A methionine sits on a strand of the target, and a binder that lays its helices across this site has to find a way to lie against that long, greasy side chain. The target is a bacterial DUF324 domain containing Cmr6-like protein, and the binder is a 73-residue minibinder. Every structure and binding effect here is predicted by computation, and none is measured in a laboratory.

Target sequence: MSWTMYRWIWQLRSPLHLGWLPAGVLNRTRLYIPARALWGALTAELAHRQTSDPPDYKTVGEKLQQDARFSYLFPAELVDGEWKVWLPQYRQGKGLVWHREDGEAELEDRRLRTLLLSTRPGTAIAPESDTAEEGTLRGFELISPYWQDGDGQLKPVAMVGYLFCKDTPLFEQVKDIDEIFVGGDIRYGLGHLQRVFWEEAVDLFGSTVDLSDDSPKVRSTKRVLAHTLPRNDLILLGSMECIAGWDTAQGGLKKGDLTWAPGSCAACCSREYTIRKDGLWEAERSQSAASSKPMRCPSG

Starting binder: LKVKEGMTFEELIKEMREELKKQGFSDEEIDELLDEFEKLAEVYSEETINSPEFLETILFSYENRVIEFKARR

Structure prediction before any mutation:
Amino acid sequence: MSWTMYRWIWQLRSPLHLGWLPAGVLNRTRLYIPARALWGALTAELAHRQTSDPPDYKTVGEKLQQDARFSYLFPAELVDGEWKVWLPQYRQGKGLVWHREDGEAELEDRRLRTLLLSTRPGTAIAPESDTAEEGTLRGFELISPYWQDGDGQLKPVAMVGYLFCKDTPLFEQVKDIDEIFVGGDIRYGLGHLQRVFWEEAVDLFGSTVDLSDDSPKVRSTKRVLAHTLPRNDLILLGSMECIAGWDTAQGGLKKGDLTWAPGSCAACCSREYTIRKDGLWEAERSQSAASSKPMRCPSG
Amino acid sequence: LKVKEGMTFEELIKEMREELKKQGFSDEEIDELLDEFEKLAEVYSEETINSPEFLETILFSYENRVIEFKARR
């Protein structure tokens, strides 16, 4: 059976921290949920629902990677009863910019971070039992469950993305999961998300998709909405970073490979991207109007 | 800092280091800022990495990274 794509929306029920790989004095957070973090949260829920003791996280995680694919999740606000997602794009002369998918709003990253992140003083945002010492003030950036754009009105925050799945028994189990915990390795109870929307979809943030192959593909886009493998014939305006990986068998971090960050954008030409089982995007060769041309991959 | 006609990737990296030193960044901070850019030579051919098109995207990424780094203070 080919893939079916669903748009799903996860509302924040607690603060959320999605750590950025490099070490620093302030623990910065991403404003989006990488697919691997979502996969990990779902694996944990699925494993806990098994009757086996102890739960087999490795087998569940591997099965989930076979039967499902994940987009990244991006922050959204509720406007007139509708969730409107903010999507990243790097722009010449402006840096990272976020635009709301309805075309009605645009913010520079620093401004959006002000609206989403807690504005606590330089003390820890989610304090442990340790107290901050002089000269070692540490904090964690946290995505608030509510927008910080004014007093008196509680505006919820959600994360929006897409699930690709095959019609398998595992999919029915995923469909029953409406609460997950993502990230939150600092304090108990962080990263609580509740699913508030689930509907079959035909496009990924406005881009058409191909659901007929072994992996889903985004047919044509200039902007990547996931960390994307670099290759010699792919030049993007954006940012590079290494993505930490998880070894499901060992539960530890691996050093990831260099990638283009979400919001990186081709200057001239749209490309087709495969969504990998690890949630990274991989560019296809330039589209061919003719039937299969020989694969062209110069050494290197 | 600008991409100049005929500039190579190595020359751009050198100018980035010099600019960061002028701005008062320590060697450790400069290494942190530039580490990932220097790994690009492991992926991109010499022709691609030295193209004006690629150098512009590297400069763009660098400027964003500096802005974010300063915001951490």

The methionine is target M240. The binder approaches it and the nearby loops mainly with its second and fourth helices. Each trial alters the best design so far, the incumbent, and is judged against it.

Trial 1 is L40A. Binder L40, in the second helix, rests against target M240 and L258. Would you rate L40A as positive, negative, or null for affinity?

Result: Positive, most likely, and by a large margin. The alanine only grazes those two residues. Leucine looks like a natural partner for such a hydrophobic pair, but it may be too bulky here to let the helix settle. L40A enters the incumbent.

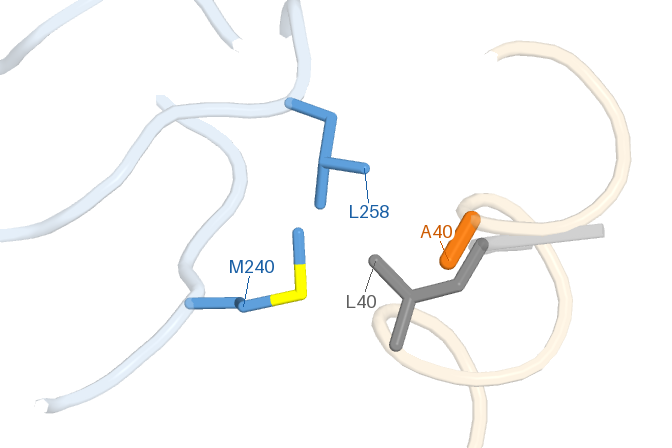
L40A near target M240 and L258, with the old side chain in gray, the new one in orange and the target's residues in blue. The close-ups each come from a single predicted structure, whose polar contacts are dashed; the text counts only contacts that most of the models share.

Trial 2 is E36P, a turn earlier in the same helix. Binder E36 lies against target M240, E241, C242 and L258, and hydrogen-bonds to the backbone of C242. Is binding worse or better with E36P?

Result: Better, by prediction. Proline gives up the hydrogen bond and L258 but keeps the other contacts, while binder F37 now reaches target M240 and binder V43 meets target R231. A compact, uncharged ring plausibly suits the neighborhood of the acidic target E241 better than another acid does. E36P is kept.

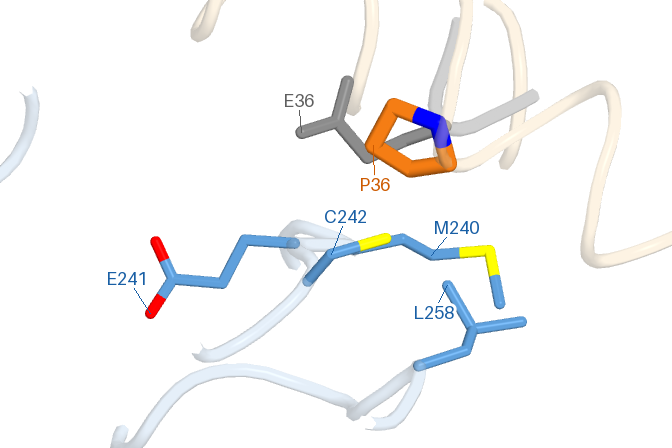
E36P beside target M240, E241, C242 and L258.

Trial 3 is E68D, in the fourth helix. Binder E68 touches target W20 and forms a salt bridge with target R28, close to the like charge of target D109. Does E68D make this a weaker binder?

Result: No, a stronger one in the model. Aspartate retains all these relationships, and its backbone adds a hydrogen bond to target R28, although binder T48 loses touch with target I235. The shorter acid may hold the arginine in a more favorable geometry. E68D carries forward.

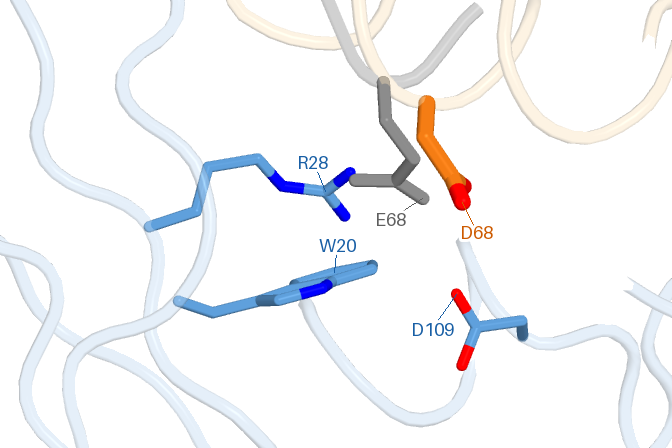
E68D with target W20, R28 and D109.

Trial 4 is F54Y. Binder F54, early in the fourth helix, leans on target I235. Is F54Y positive, negative, or null for affinity?

Result: Negative, most likely. Tyrosine still leans on I235. Farther along, binder R72 gains backbone hydrogen bonds with target V25 and L26, while binder D68 loses its backbone bond to target R28 and moves away from D109. The added hydroxyl finds no target partner and may be awkward in a nonpolar spot, though these mixed shifts leave the cause uncertain. F54 stays.

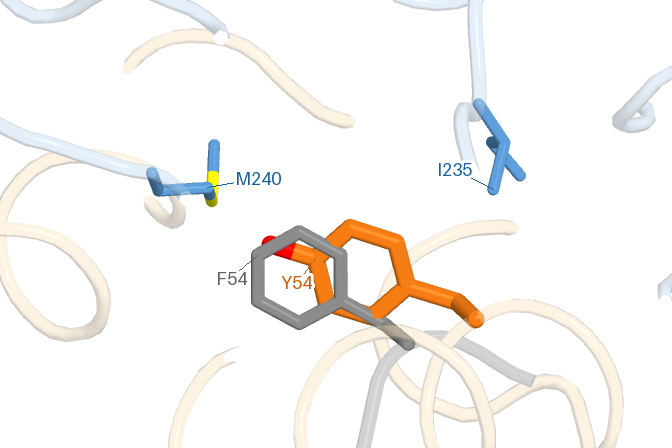
F54Y near target I235 and M240.

Trial 5 is T48N. Binder T48, in the third helix, hydrogen-bonds to N232 in a target loop. Is binding worse or better with T48N?

Result: Neither; it is predicted to be about the same. Asparagine keeps that bond, adds bonds to the backbones of target N232 and S292, and touches target P294. Binder D68 meanwhile leaves target W20. Either small polar residue seems able to serve N232, and the extra bonds bring no evident profit. The incumbent stands.

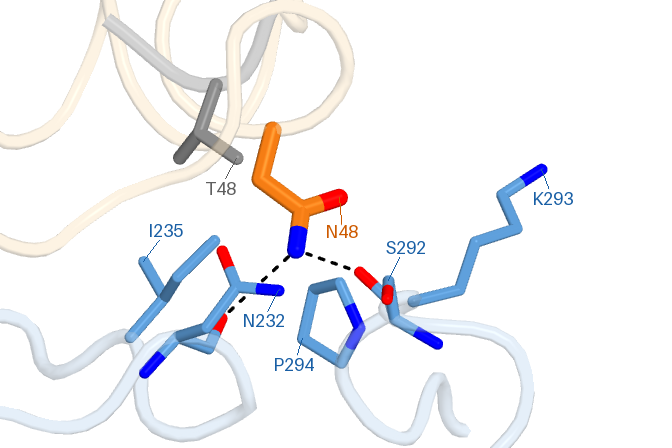
T48N among target N232, I235, S292, K293 and P294.

Trial 6 is A40Q. In the incumbent, binder A40 sits against target M240. Does A40Q weaken the binder?

Result: Yes, and the predicted loss is large. Glutamine also contacts M240, but the fourth helix suffers: binder F60 parts from target G95, binder S61 from target S239, and binder D68 loses its backbone bond to target R28. Both greasy leucine and polar glutamine fare far worse than alanine, which suggests that size is what matters here. A40 remains.

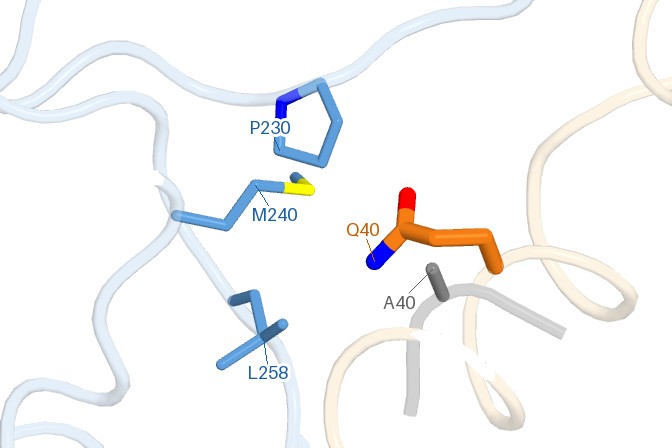
A40Q near target P230, M240 and L258.

Trial 7 is E32V. Binder E32, in the second helix, only brushes target L21. How would you rate E32V for affinity: positive, negative, or null?

Result: Null, most likely. Valine makes no lasting contact with the target. A hydrophobic side chain might pair with a leucine, but this one is apparently too short or too far away. The change is dropped.

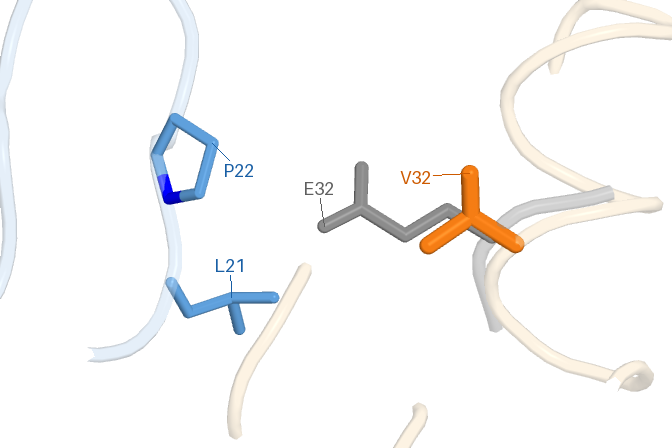
E32V near target L21 and P22.

Trial 8 is I49L+T57A. Binder I49, in the third helix, has no consistent target contact. Binder T57, in the fourth, presses on target I235 and W260 and hydrogen-bonds to the backbone of target L236. Is binding worse or better with the pair?

Result: Better, the model predicts. Binder L49 likewise stays clear of the target, and A57 only skims target I235, L236, L237 and W260. Binder N64 gains a hydrogen bond to the backbone of target G238, while binder F60 leaves target G95. A smaller residue at 57 may let the helix seat better, but leucine could also help through the binder's own packing, so neither change can claim the credit alone. Both join the incumbent.

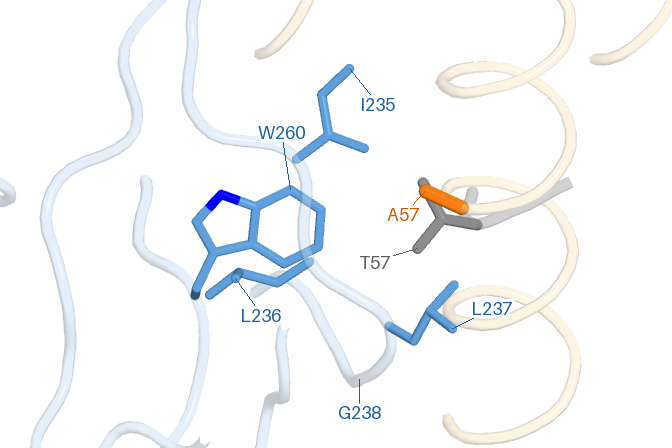
T57A beside target I235, L236, L237, G238 and W260.

Trial 9 applies E32V to this new incumbent, where binder E32 still makes only glancing contact with target L21. Does E32V make it a weaker binder?

Result: No, predicted binding is essentially unchanged. Valine again finds no steady partner. Binder F69 picks up target L26 and binder R72 draws away from the like charge of target R28, to no clear effect. Position 32 appears peripheral in both backgrounds, and E32 stays.

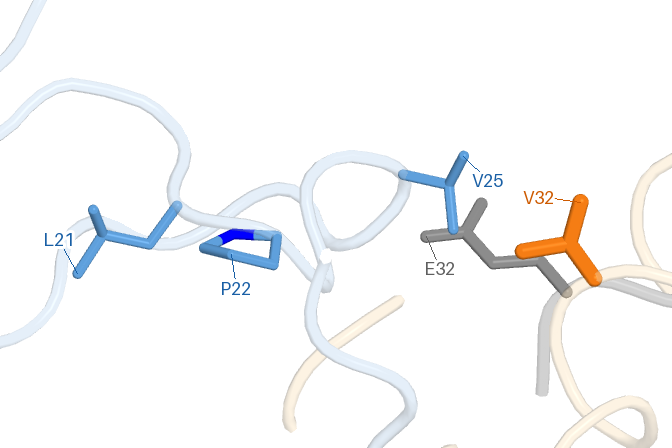
E32V near target L21, P22 and V25.

Trial 10 is I67S. Binder I67, in the fourth helix, lightly touches target G95. Is I67S positive, negative, or null for affinity?

Result: Null, most likely. Serine has an equally faint contact, now with target R110. Since a large hydrophobic residue and a small polar one do about equally well, this position probably bears little of the interface. The incumbent is retained.

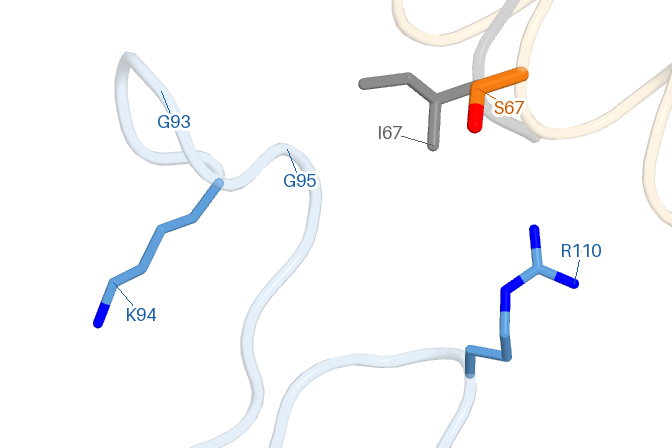
I67S near target G93, K94, G95 and R110.

Trial 11 applies T48N to the present incumbent, in which binder T48 still hydrogen-bonds to target N232. Is binding worse or better with T48N here?

Result: Neither, as far as the prediction can tell. Asparagine nestles against N232 and bonds to both its side chain and its backbone. Binder D68 and R72 also move away from their like-charged target neighbors, D109 and R28. Once more a tidier-looking set of contacts earns nothing, perhaps because threonine already supplies the useful bond. T48 stays.

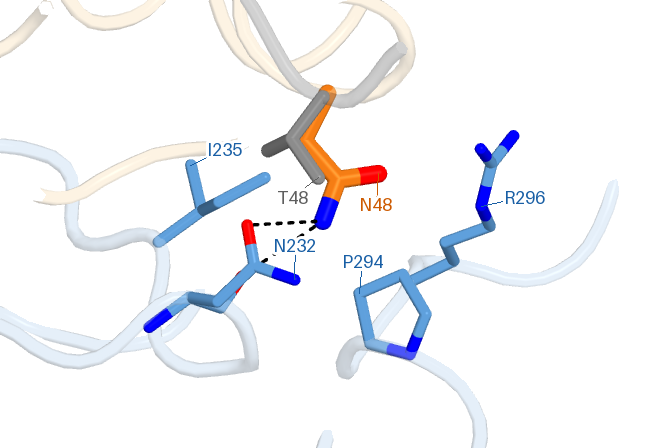
T48N among target N232, I235, P294 and R296.

Trial 12 is S61Q+A71Q, both in the fourth helix. Binder S61 lies against target S239 and hydrogen-bonds to the backbone of target M240, while binder A71 has no regular target contact. Does the pair weaken the binder?

Result: Yes, weaker by prediction. Binder Q61 keeps the hydrogen bond and spreads over target G238, S239 and M240, and binder Q71 reaches target R110. Binder N64, however, loses both its contact with target Y90 and its bond to target G238. The longer side chains may prop the helix away from the surface, but the trial cannot say which is responsible. Neither is kept.

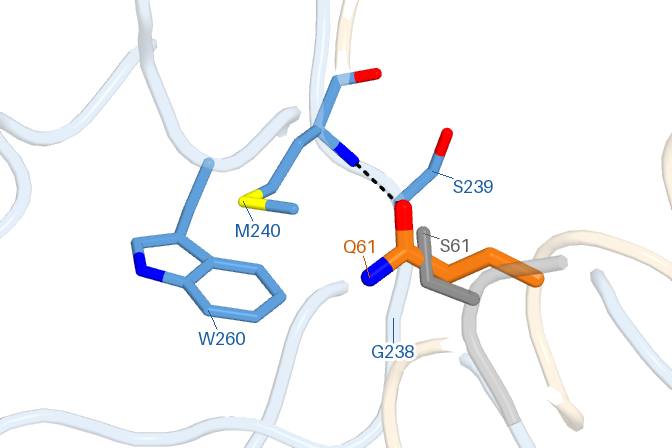
S61Q beside target G238, S239, M240 and W260.

Trial 13 is R73M. Binder R73, the last residue of the chain, has no settled contact with the target. Would you call R73M positive, negative, or null for affinity?

Result: Null, most likely. Methionine finds no partner either. This end of the chain probably faces solvent, where trading a charge for a hydrophobic group does little to the interface. R73 remains.

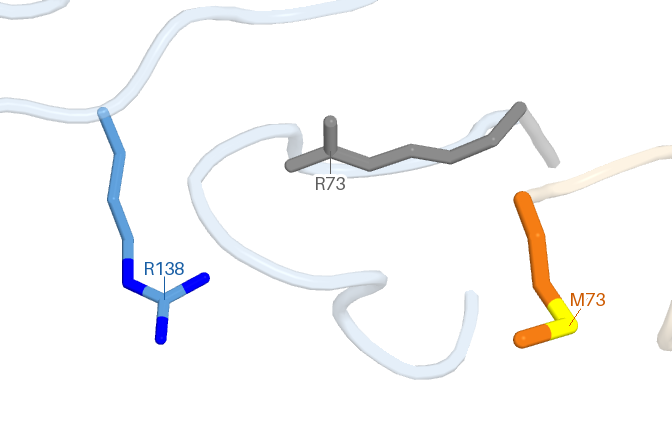
R73M and target R138.

Trial 14 is R72E+R73D. Binder R72, at the end of the fourth helix, hydrogen-bonds to the backbone of target P22 and touches target A23 and R28, despite sharing the latter's positive charge. Binder R73 has no stable contact. Is binding worse or better with the two acids?

Result: Neither; computed binding stays about level. Neither acid holds on to the target, so no new salt bridge with R28 appears. Relief from repulsion may offset the lost contacts, or the tail may simply matter little. Both arginines stay.

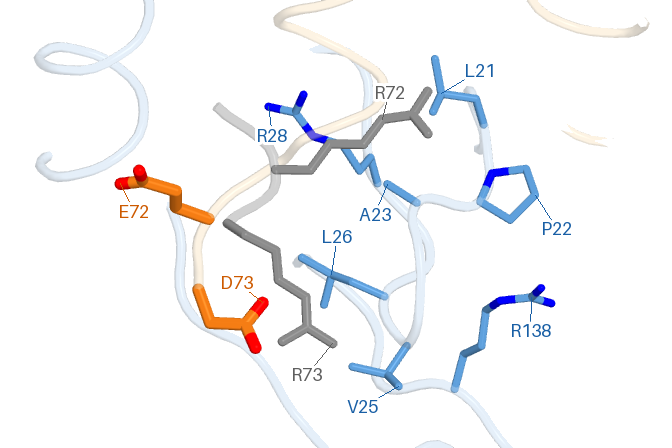
R72E+R73D near target L21, P22, A23, V25, L26, R28 and R138.

Trial 15 is V43I. Binder V43, in the second helix, rests on target P230. Does V43I make this a weaker binder?

Result: No, binding is expected to be much the same. Isoleucine keeps P230 and also reaches target L258. There seems to be room for one more carbon, but no evident reward for supplying it. V43 is retained.

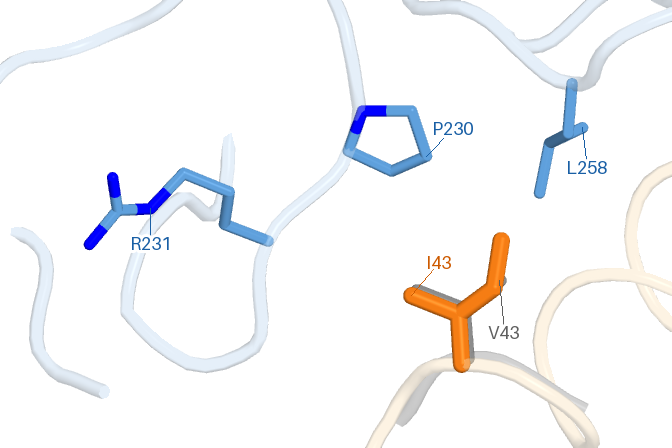
V43I beside target P230, R231 and L258.

The best design overall is the incumbent from trial 8, carrying E36P+L40A+I49L+T57A+E68D. Its predicted binding is far better than that of the starting binder, and its interface is modelled with confidence.

Final binder: LKVKEGMTFEELIKEMREELKKQGFSDEEIDELLDPFEKAAEVYSEETLNSPEFLEAILFSYENRVIDFKARR

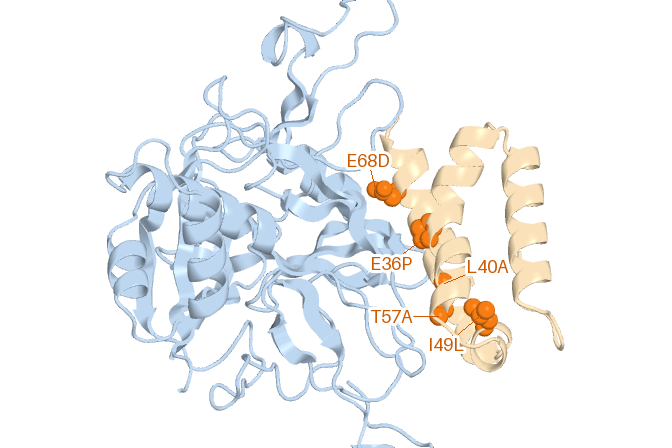
The whole final complex, with the target in pale blue, the binder in pale orange and the side chains that differ from the start as orange spheres.

So what does this target want? The predictions favor a compact, nonpolar face over target M240: alanine at binder position 40 above all, with proline at 36 and F37 alongside. At 43, valine or isoleucine covers target P230. Binder Y44, never varied, lies along target P230 to N232 and hydrogen-bonds to target W260 and the L234 backbone. Target N232 takes hydrogen bonds from binder S45 and from threonine or asparagine at 48.

Along the fourth helix, the favored design sets phenylalanine at 54 against target I235, and the untested F60 against target Y90 to Q92, L237 and G238. Polar S61, N64 and R65 bond to the target backbone at G238 and M240. Aspartate is preferred to glutamate at 68, facing target R28, and alanine at 57 is favored in company with leucine at 49.

The predictions argue against long side chains at 40, tyrosine at 54, and glutamines at 61 and 71 together. The changes tried at 32, 67, 72 and 73 make little difference. On this surface, the models favor a close fit with modest side chains over reaching for extra contacts.